Engineer: The binder covers a surface where a helix of the target runs beside its strands and loops. The target is a DUF6894 domain-containing protein from Methylobacterium: MPRFYFDIHDEEWNRDTTGHEFSNLDDAIAQAKRTLPAMALDHLPQNGDHHTVTVLVTDEDGRPVYTATLSFNGLLLGR

The starting design is a 90-residue minibinder: MLKPYEFEVPGGGKSIYVVFFTNNKDLTINIGLRLRRLIVRKLKEGKNEKLEDIVKSVSKDLRRILRRDPDIKDYYIEIFENGLIVYIIQ

Structure prediction before any mutation:
């Protein structure tokens, strides 16, 4: 079964050196899509008005195969 | 028998060891990636703190995360000087 690695970037890279086996790429992408929003929510109240979280999925050959980003950009309006 | 998922998170000349006991692959990956990210941040922020105190802080934040997760029926966390064991019940 192919192995995929999920590197996470917010203020810095959190490299996945373990990896996880999936039946195919679509299953790895589904995992990334489920996990990324949870990561964004884990720290949103602590990060002010600008917060970005990116997942980078790489295969066992080190090739990037999927990426996704969630961003929060708040703006105070008027006075 | 339960099959543990194990990983080490190095940072700042220290390491925190994590052991999961769960039978749900998707949940293990989801929580494992989020916990790894939390630990990396805690190790960097606490580079002058005792490792045991960093582990306690990780455990506190992890309990908050697990308590809010609708897919987790129950959980238990054991902490040690240099690590934690996480039991997740579906």
């Amino acid at each position: 079964m192919p192995r995929f690695y999920f590197d996470i970037h917010d203020e810095e890279w959190n490299r996945d050196t373990t990896g996880h086996e999936f039946s195919n790429l679509d299953d790895a992408i589904a995992q990334a899509k489920r996990t990324l929003p949870a990561m964004a929510l884990d720290h949103l109240p602590q990060n002010g008005d600008h917060h970005t979280v990116t997942v980078l999925v790489t295969d066992e050959d080190g090739r990037p195969v999927y990426t996704a980003t969630l961003s929060f950009n708040g703006l105070l309006l008027g006075r | 028998m339960l099959k543990p998922y194990e990983f080490e998170v190095p940072g700042g000349g220290k390491s925190i060891y994590v052991v999961f006991f769960t039978n749900n692959k998707d949940l293990t990956i989801n929580i494992g990636l989020r916990l790894r990210r939390l630990i990396v941040r805690k190790l960097k922020e606490g580079k002058n703190e005792k490792l045991e105190d960093i582990v306690k802080s990780v455990s506190k934040d992890l309990r908050r995360i697990l308590r809010r997760d609708p897919d987790i029926k129950d959980y238990y966390i054991e902490i040690f000087e240099n690590g934690l064991i996480v039991y997740i019940i579906q």

What lies on that surface?

Analyst: Target F6, I8 and M39 offer hydrophobic side chains, while D10, E11, E12 and D42 are acidic. The binder meets it mainly with its first helix. Every structure here is computed, and every effect on binding is a model's judgment of the predicted interface, not a measurement.

Engineer: What happens with L33F+R36F+R41W in the binder?

Analyst: It comes out far behind in the prediction, with no reliable placement. Originally, L33 rests against target F6, D16 and T35, R41 pairs with target D10, and R36 only grazes the surface. The bulky rings may not fit.

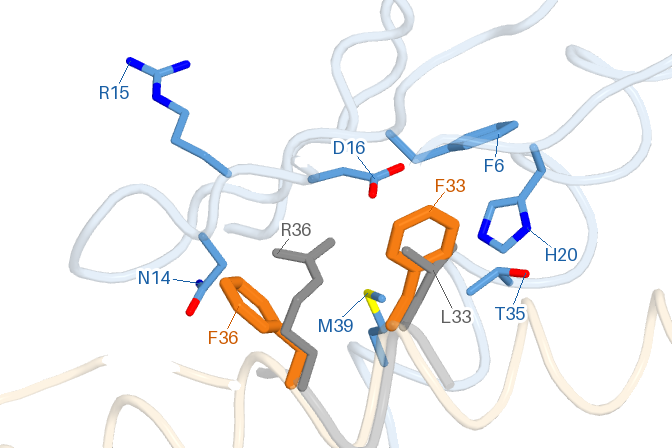
R36F and L33F, overlaid on the earlier pose near target F6, D16 and T35, with old side chains gray, new ones orange and target residues blue. Only one of the repeated predictions is pictured each time, with dashes for its possible hydrogen bonds; only those that persist from model to model count as bonds in the text.

Engineer: And N30Y+R36E?

Analyst: By the model, it is much less likely to bind, and its position is uncertain. Tyrosine may be too long to replace N30's hydrogen bond to target T35, and glutamate could repel target D16.

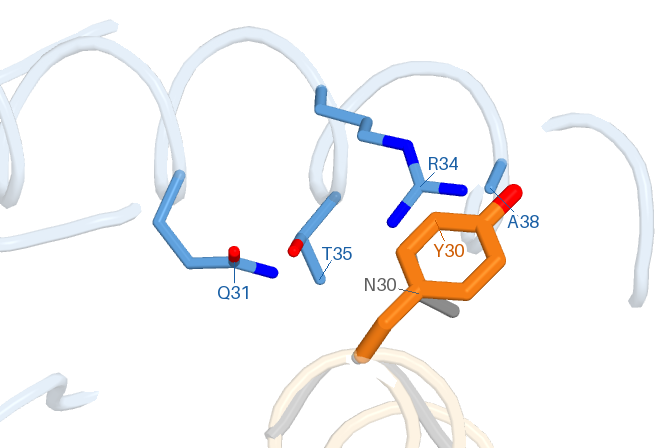
N30Y beside target Q31, R34, T35 and A38.

Engineer: How about Y5K+R36H+R37K+V40A?

Analyst: That is predicted to be severely damaging, leaving no trustworthy pose. In the parent sequence, the best design so far, Y5 lies on target T18 and H20, and V40 on N14. R37 pairs with target D10 and hydrogen-bonds to M39's backbone, a combination lysine may struggle to reproduce.

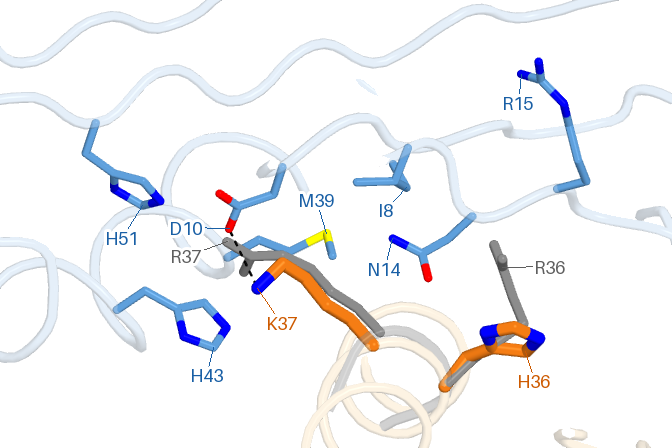
R37K and R36H near target D10, N14 and M39.

Engineer: What does N23S+V40A+K44R do?

Analyst: It is predicted to be tolerated, about level with the parent sequence, which stays. Binder position 23 makes no steady contact, alanine loosens the packing on target N14, and arginine preserves lysine's salt bridge to target E12.

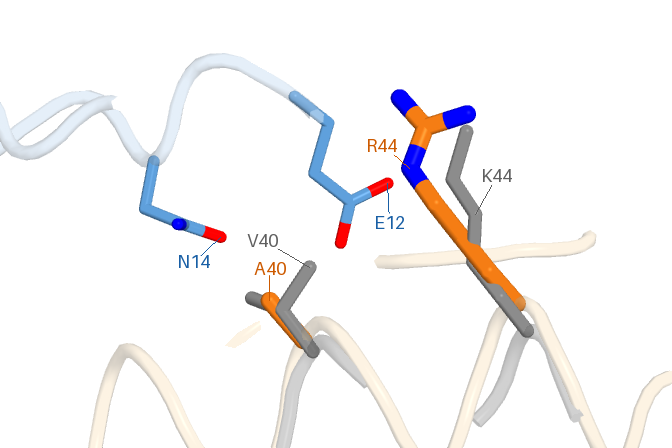
K44R and V40A beside target E12 and N14.

Engineer: And K25S+D26A+R34V?

Analyst: This variant falls far behind, and the model cannot place it confidently. It removes side chains that bond to the target: K25 to E21's backbone, D26 to the target's R34, and the binder's own R34 to D42. Losing that charge complementarity plausibly hurts.

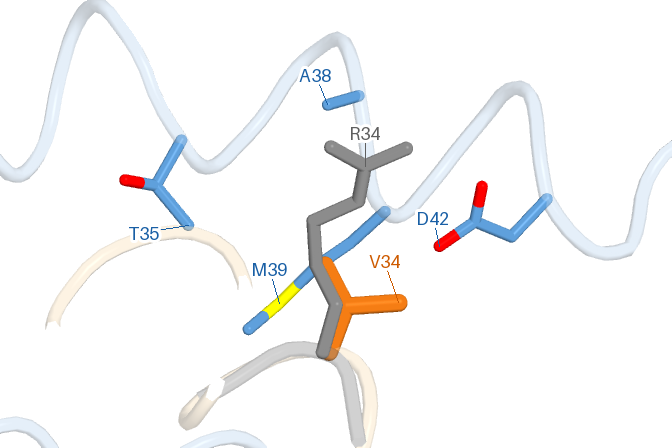
R34V, overlaid on the earlier pose near target A38, M39 and D42.

Engineer: What about R41V+K44R+I65A?

Analyst: Heavy damage is predicted, with no dependable pose. K44R was tolerated earlier, so suspicion falls on the shortened side chains. Valine cannot replace R41's salt bridge to target D10, and alanine offers less than I65 to pack against target D42.

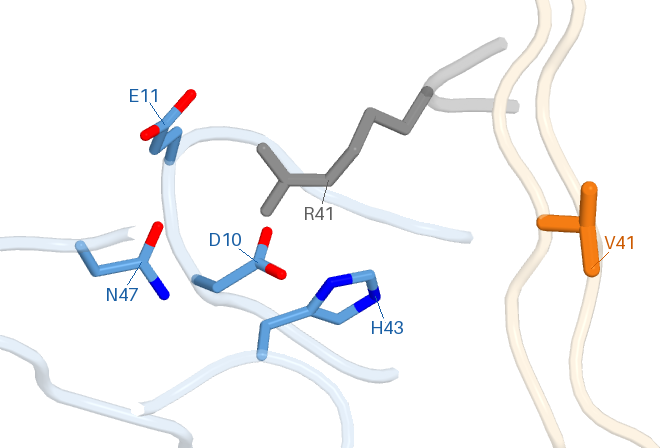
R41V, overlaid on the earlier pose near target D10 and H43.

Engineer: How does G11Y+D26E+R37Y+K44R fare?

Analyst: It is far more likely to bind, by the model, and becomes the parent sequence. Y37 trades arginine's salt bridge for a hydrogen bond to target D10 and packs against I8, M39 and H43, a partly hydrophobic patch that seems suited to a ring. Y11 hydrogen-bonds to target E12, which glycine did not, and R44 now pairs with target D10, E11 and E12. E26 makes less contact than D26 did. No substitution can be credited alone.

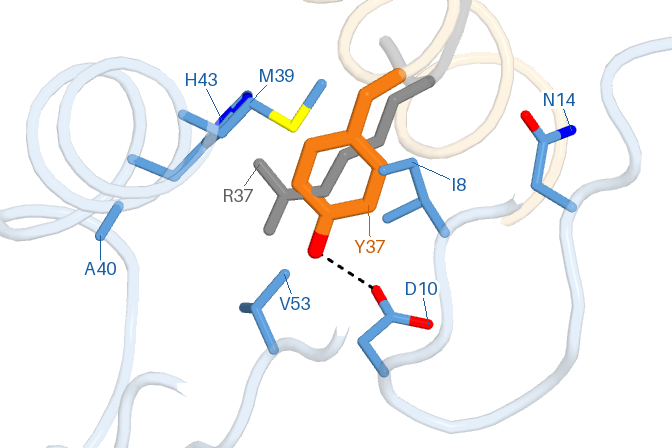
R37Y among target I8, D10, M39 and H43.

Engineer: And Y11K+R64S?

Analyst: The pair comes out behind in the prediction. Lysine gains a salt bridge to target E12 but gives up tyrosine's packing, and serine loses R64's hydrogen bond to the backbone of target D42. The new ion pair apparently does not compensate.

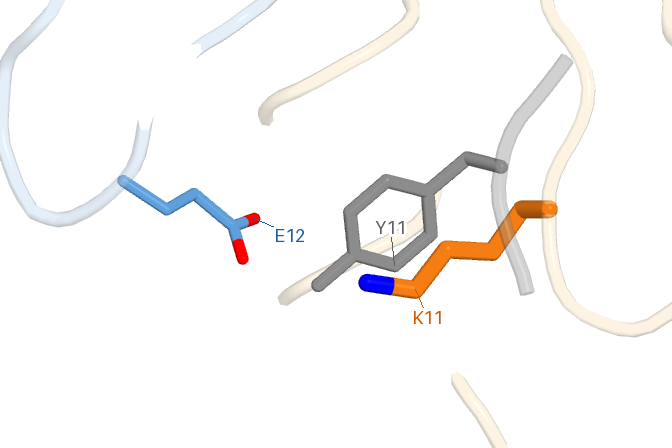
Y11K beside target E12.

Engineer: What about F20I+I29T?

Analyst: This is predicted to be advantageous, and both substitutions carry forward. Binder position 20 has no steady target contact. T29 keeps isoleucine's packing on target H20 and Q31, polar neighbours that may suit threonine, but loses F22. Elsewhere, Y5 gains a hydrogen bond to target G19's backbone and F7 settles on T18.

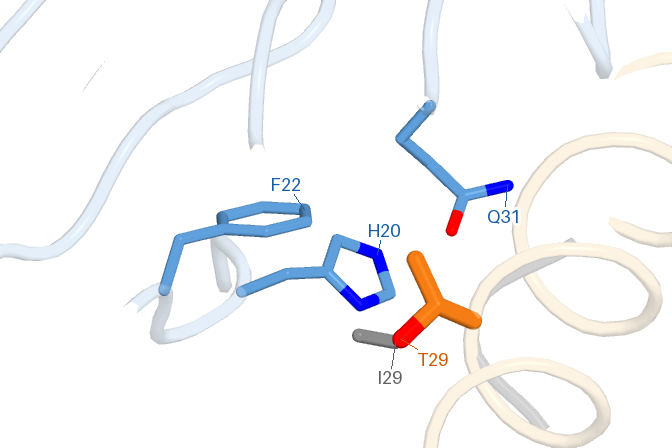
I29T near target H20, F22 and Q31.

Engineer: And Y5D+L33F+R44K?

Analyst: The model makes it much less likely to bind. D5 still hydrogen-bonds to target H20 but loses the ring's packing and the bond to G19. K44 pairs with target E11 and E12, where arginine paired with D10 and E12. F33 adds target H20 to leucine's contacts, yet this is its second large loss, so it may be too bulky.

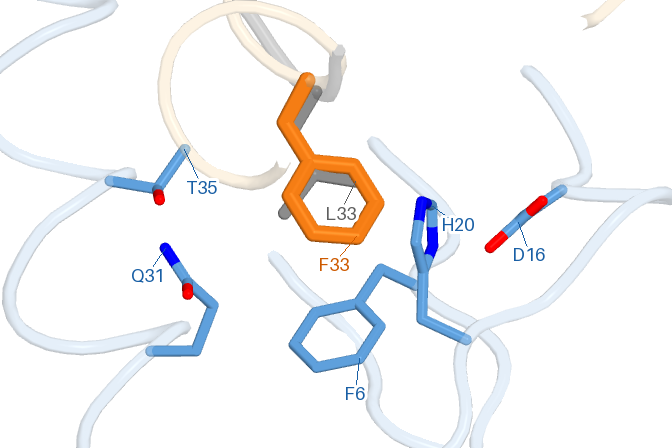
L33F near target F6, H20 and T35.

Engineer: How about Y5S+T29N+L33I+R41Q?

Analyst: It is predicted to be damaging. S5 lets go of the target, N29 adds a hydrogen bond to target H20, and I33 keeps leucine's partners. Q41 hydrogen-bonds to target H43 but lacks arginine's charge and its bond to N47. The cause could be shared.

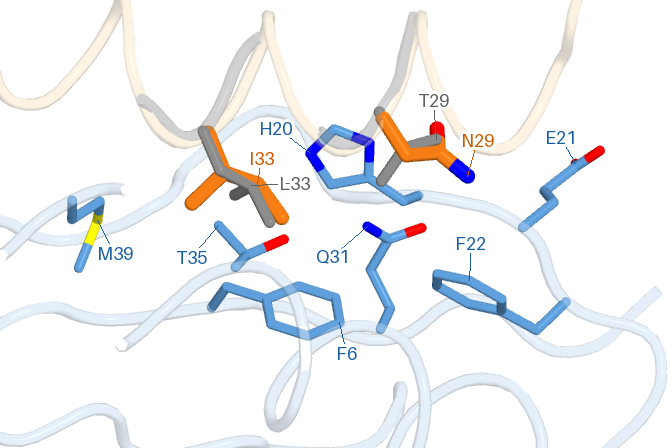
L33I and T29N near target F6, H20, Q31 and T35.

Engineer: What does S15E+V19K+Y76K do?

Analyst: It comes out ahead in the prediction and is the new parent sequence. These binder strand positions have no steady target contact before or after. T29 now packs on target F22, but the contacts do not really explain the gain.

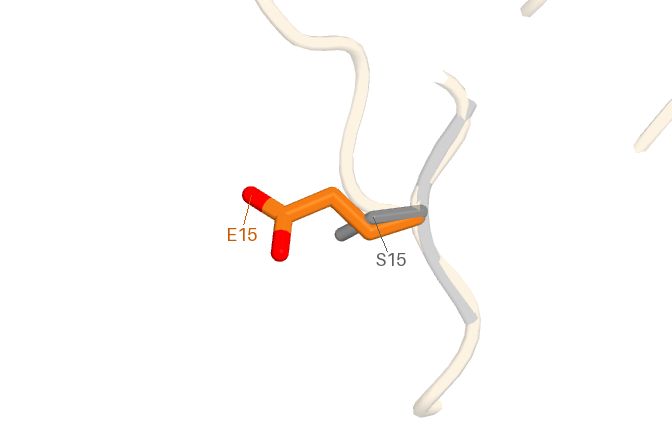
S15E, with no target residue close enough to draw.

Engineer: And Y37V+L38Q?

Analyst: By the model, that is less likely to bind. Valine retains tyrosine's packing partners but, lacking a hydroxyl, loses the hydrogen bonds to target D10 and H51. Glutamine only brushes target H43, where leucine packed. Hydrophobic contact alone may be insufficient at position 37.

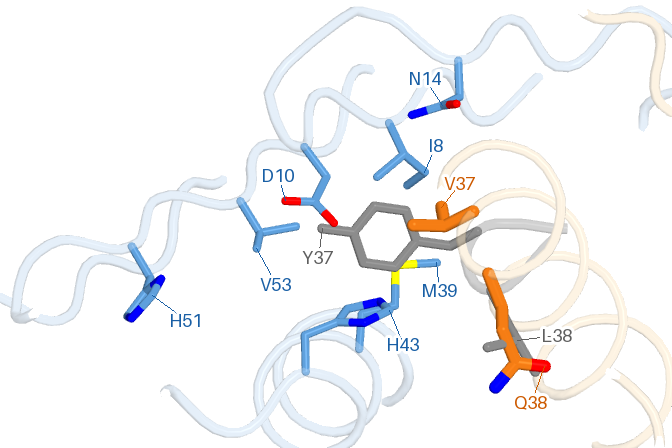
Y37V and L38Q near target D10, M39, H43 and H51.

Engineer: What about Y11R+R36P?

Analyst: The prediction puts it far behind. R11 loses tyrosine's hold on target E12, and P36 loses arginine's packing on D16. Proline may also distort the binder's helix, consistent with N30 losing its hydrogen bond to target T35.

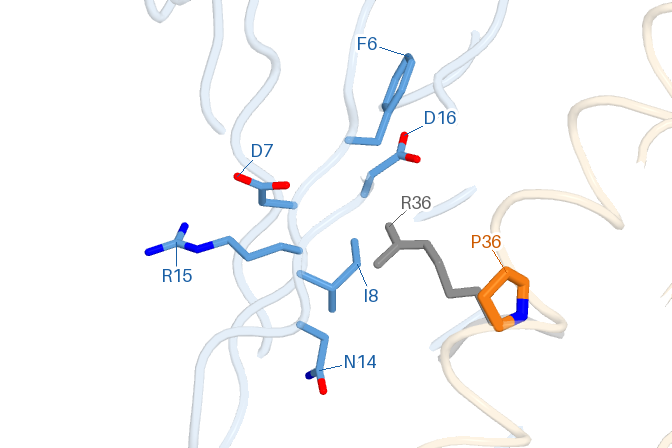
R36P near target N14, R15 and D16.

Engineer: How does R34G+Y37W+R41K fare?

Analyst: It is predicted to be highly damaging. Glycine forfeits the salt bridge to target D42 and the packing on A38, and may destabilize the helix. W37 reaches target V53 but loses the bond to H51. K41 loses the bond to target N47 and hardly meets H43.

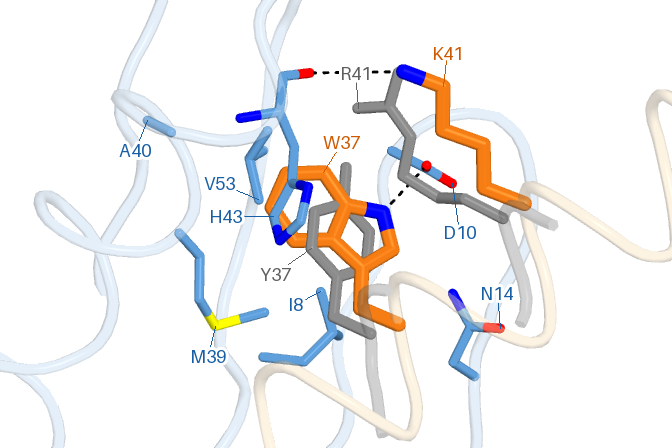
Y37W and R41K near target I8, D10, H43 and V53.

Engineer: And F7W+E26A+Y37S?

Analyst: This variant comes out behind in the prediction. S37 keeps only target M39 of tyrosine's partners, probably leaving that patch underfilled. A26 loses the salt bridge E26 has by now formed with target R34, and W7 skims target T18, where phenylalanine packed.

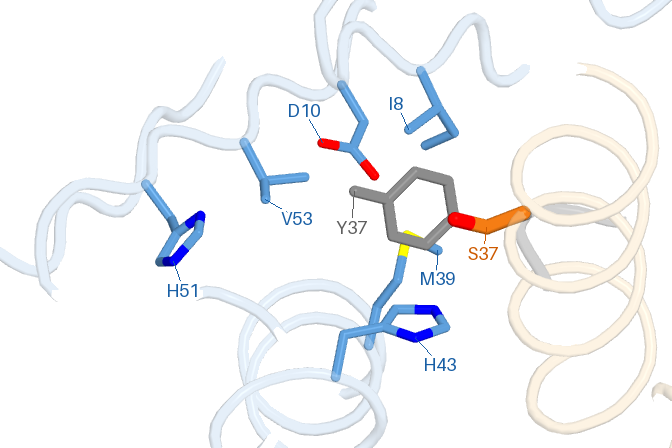
Y37S near target I8, D10, M39 and H43.

Engineer: What about Y5S+N30L?

Analyst: It is predicted to be tolerated, with no clear change, so the parent sequence stays. S5 again loses tyrosine's contacts, while L30 swaps the hydrogen bond to target T35 for packing on target R34 and T35. Either those contacts are dispensable or the substitutions offset each other.

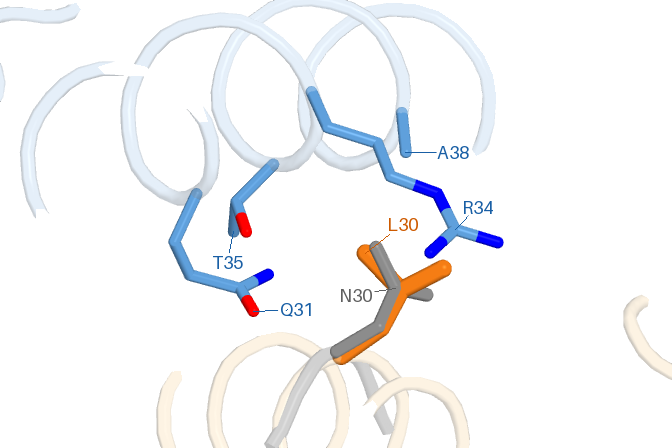
N30L beside target R34 and T35.

Engineer: Which design is best overall?

Analyst: The one carrying G11Y+S15E+V19K+F20I+D26E+I29T+R37Y+K44R+Y76K. It comes out far ahead of the start, with a confidently predicted interface: MLKPYEFEVPYGGKEIYVKIFTNNKELTTNIGLRLRYLIVRKLREGKNEKLEDIVKSVSKDLRRILRRDPDIKDYKIEIFENGLIVYIIQ

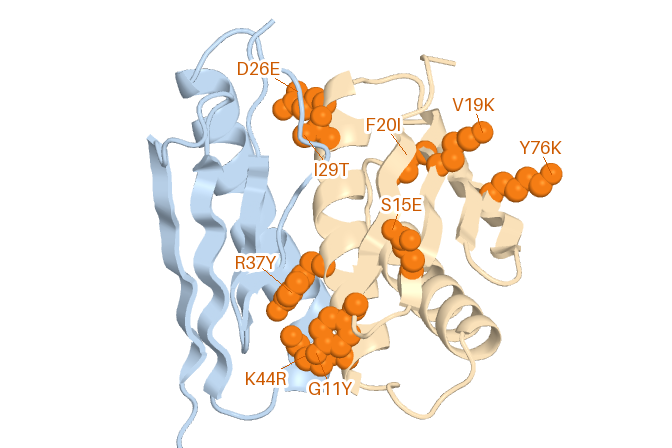
The final complex, target pale blue and binder pale orange, with side chains that differ from the start as orange spheres.

Engineer: So what does this target want from a binder?

Analyst: Substitutions always came in groups, so each preference is an inference. The predictions favor a helix with tyrosine at 37, packing on target I8, M39 and H43 while hydrogen-bonding to D10 and H51. They favor arginines around it: binder 34 for target D42, 41 for H43 and N47, 44 for the acidic D10, E11 and E12, and 64 for D42's backbone. Binder 33 seems to need leucine against target F6 and T35, while tyrosine at 11 suits target E12 and threonine at 29 suits H20 and Q31. Binder positions 5, 30 and 40 tolerate some change.

The predictions argue against a ring at 33, proline at 36, shortening the binder's R34, replacing R41, charged residues at 5 or 11, and valine, serine or tryptophan in place of Y37.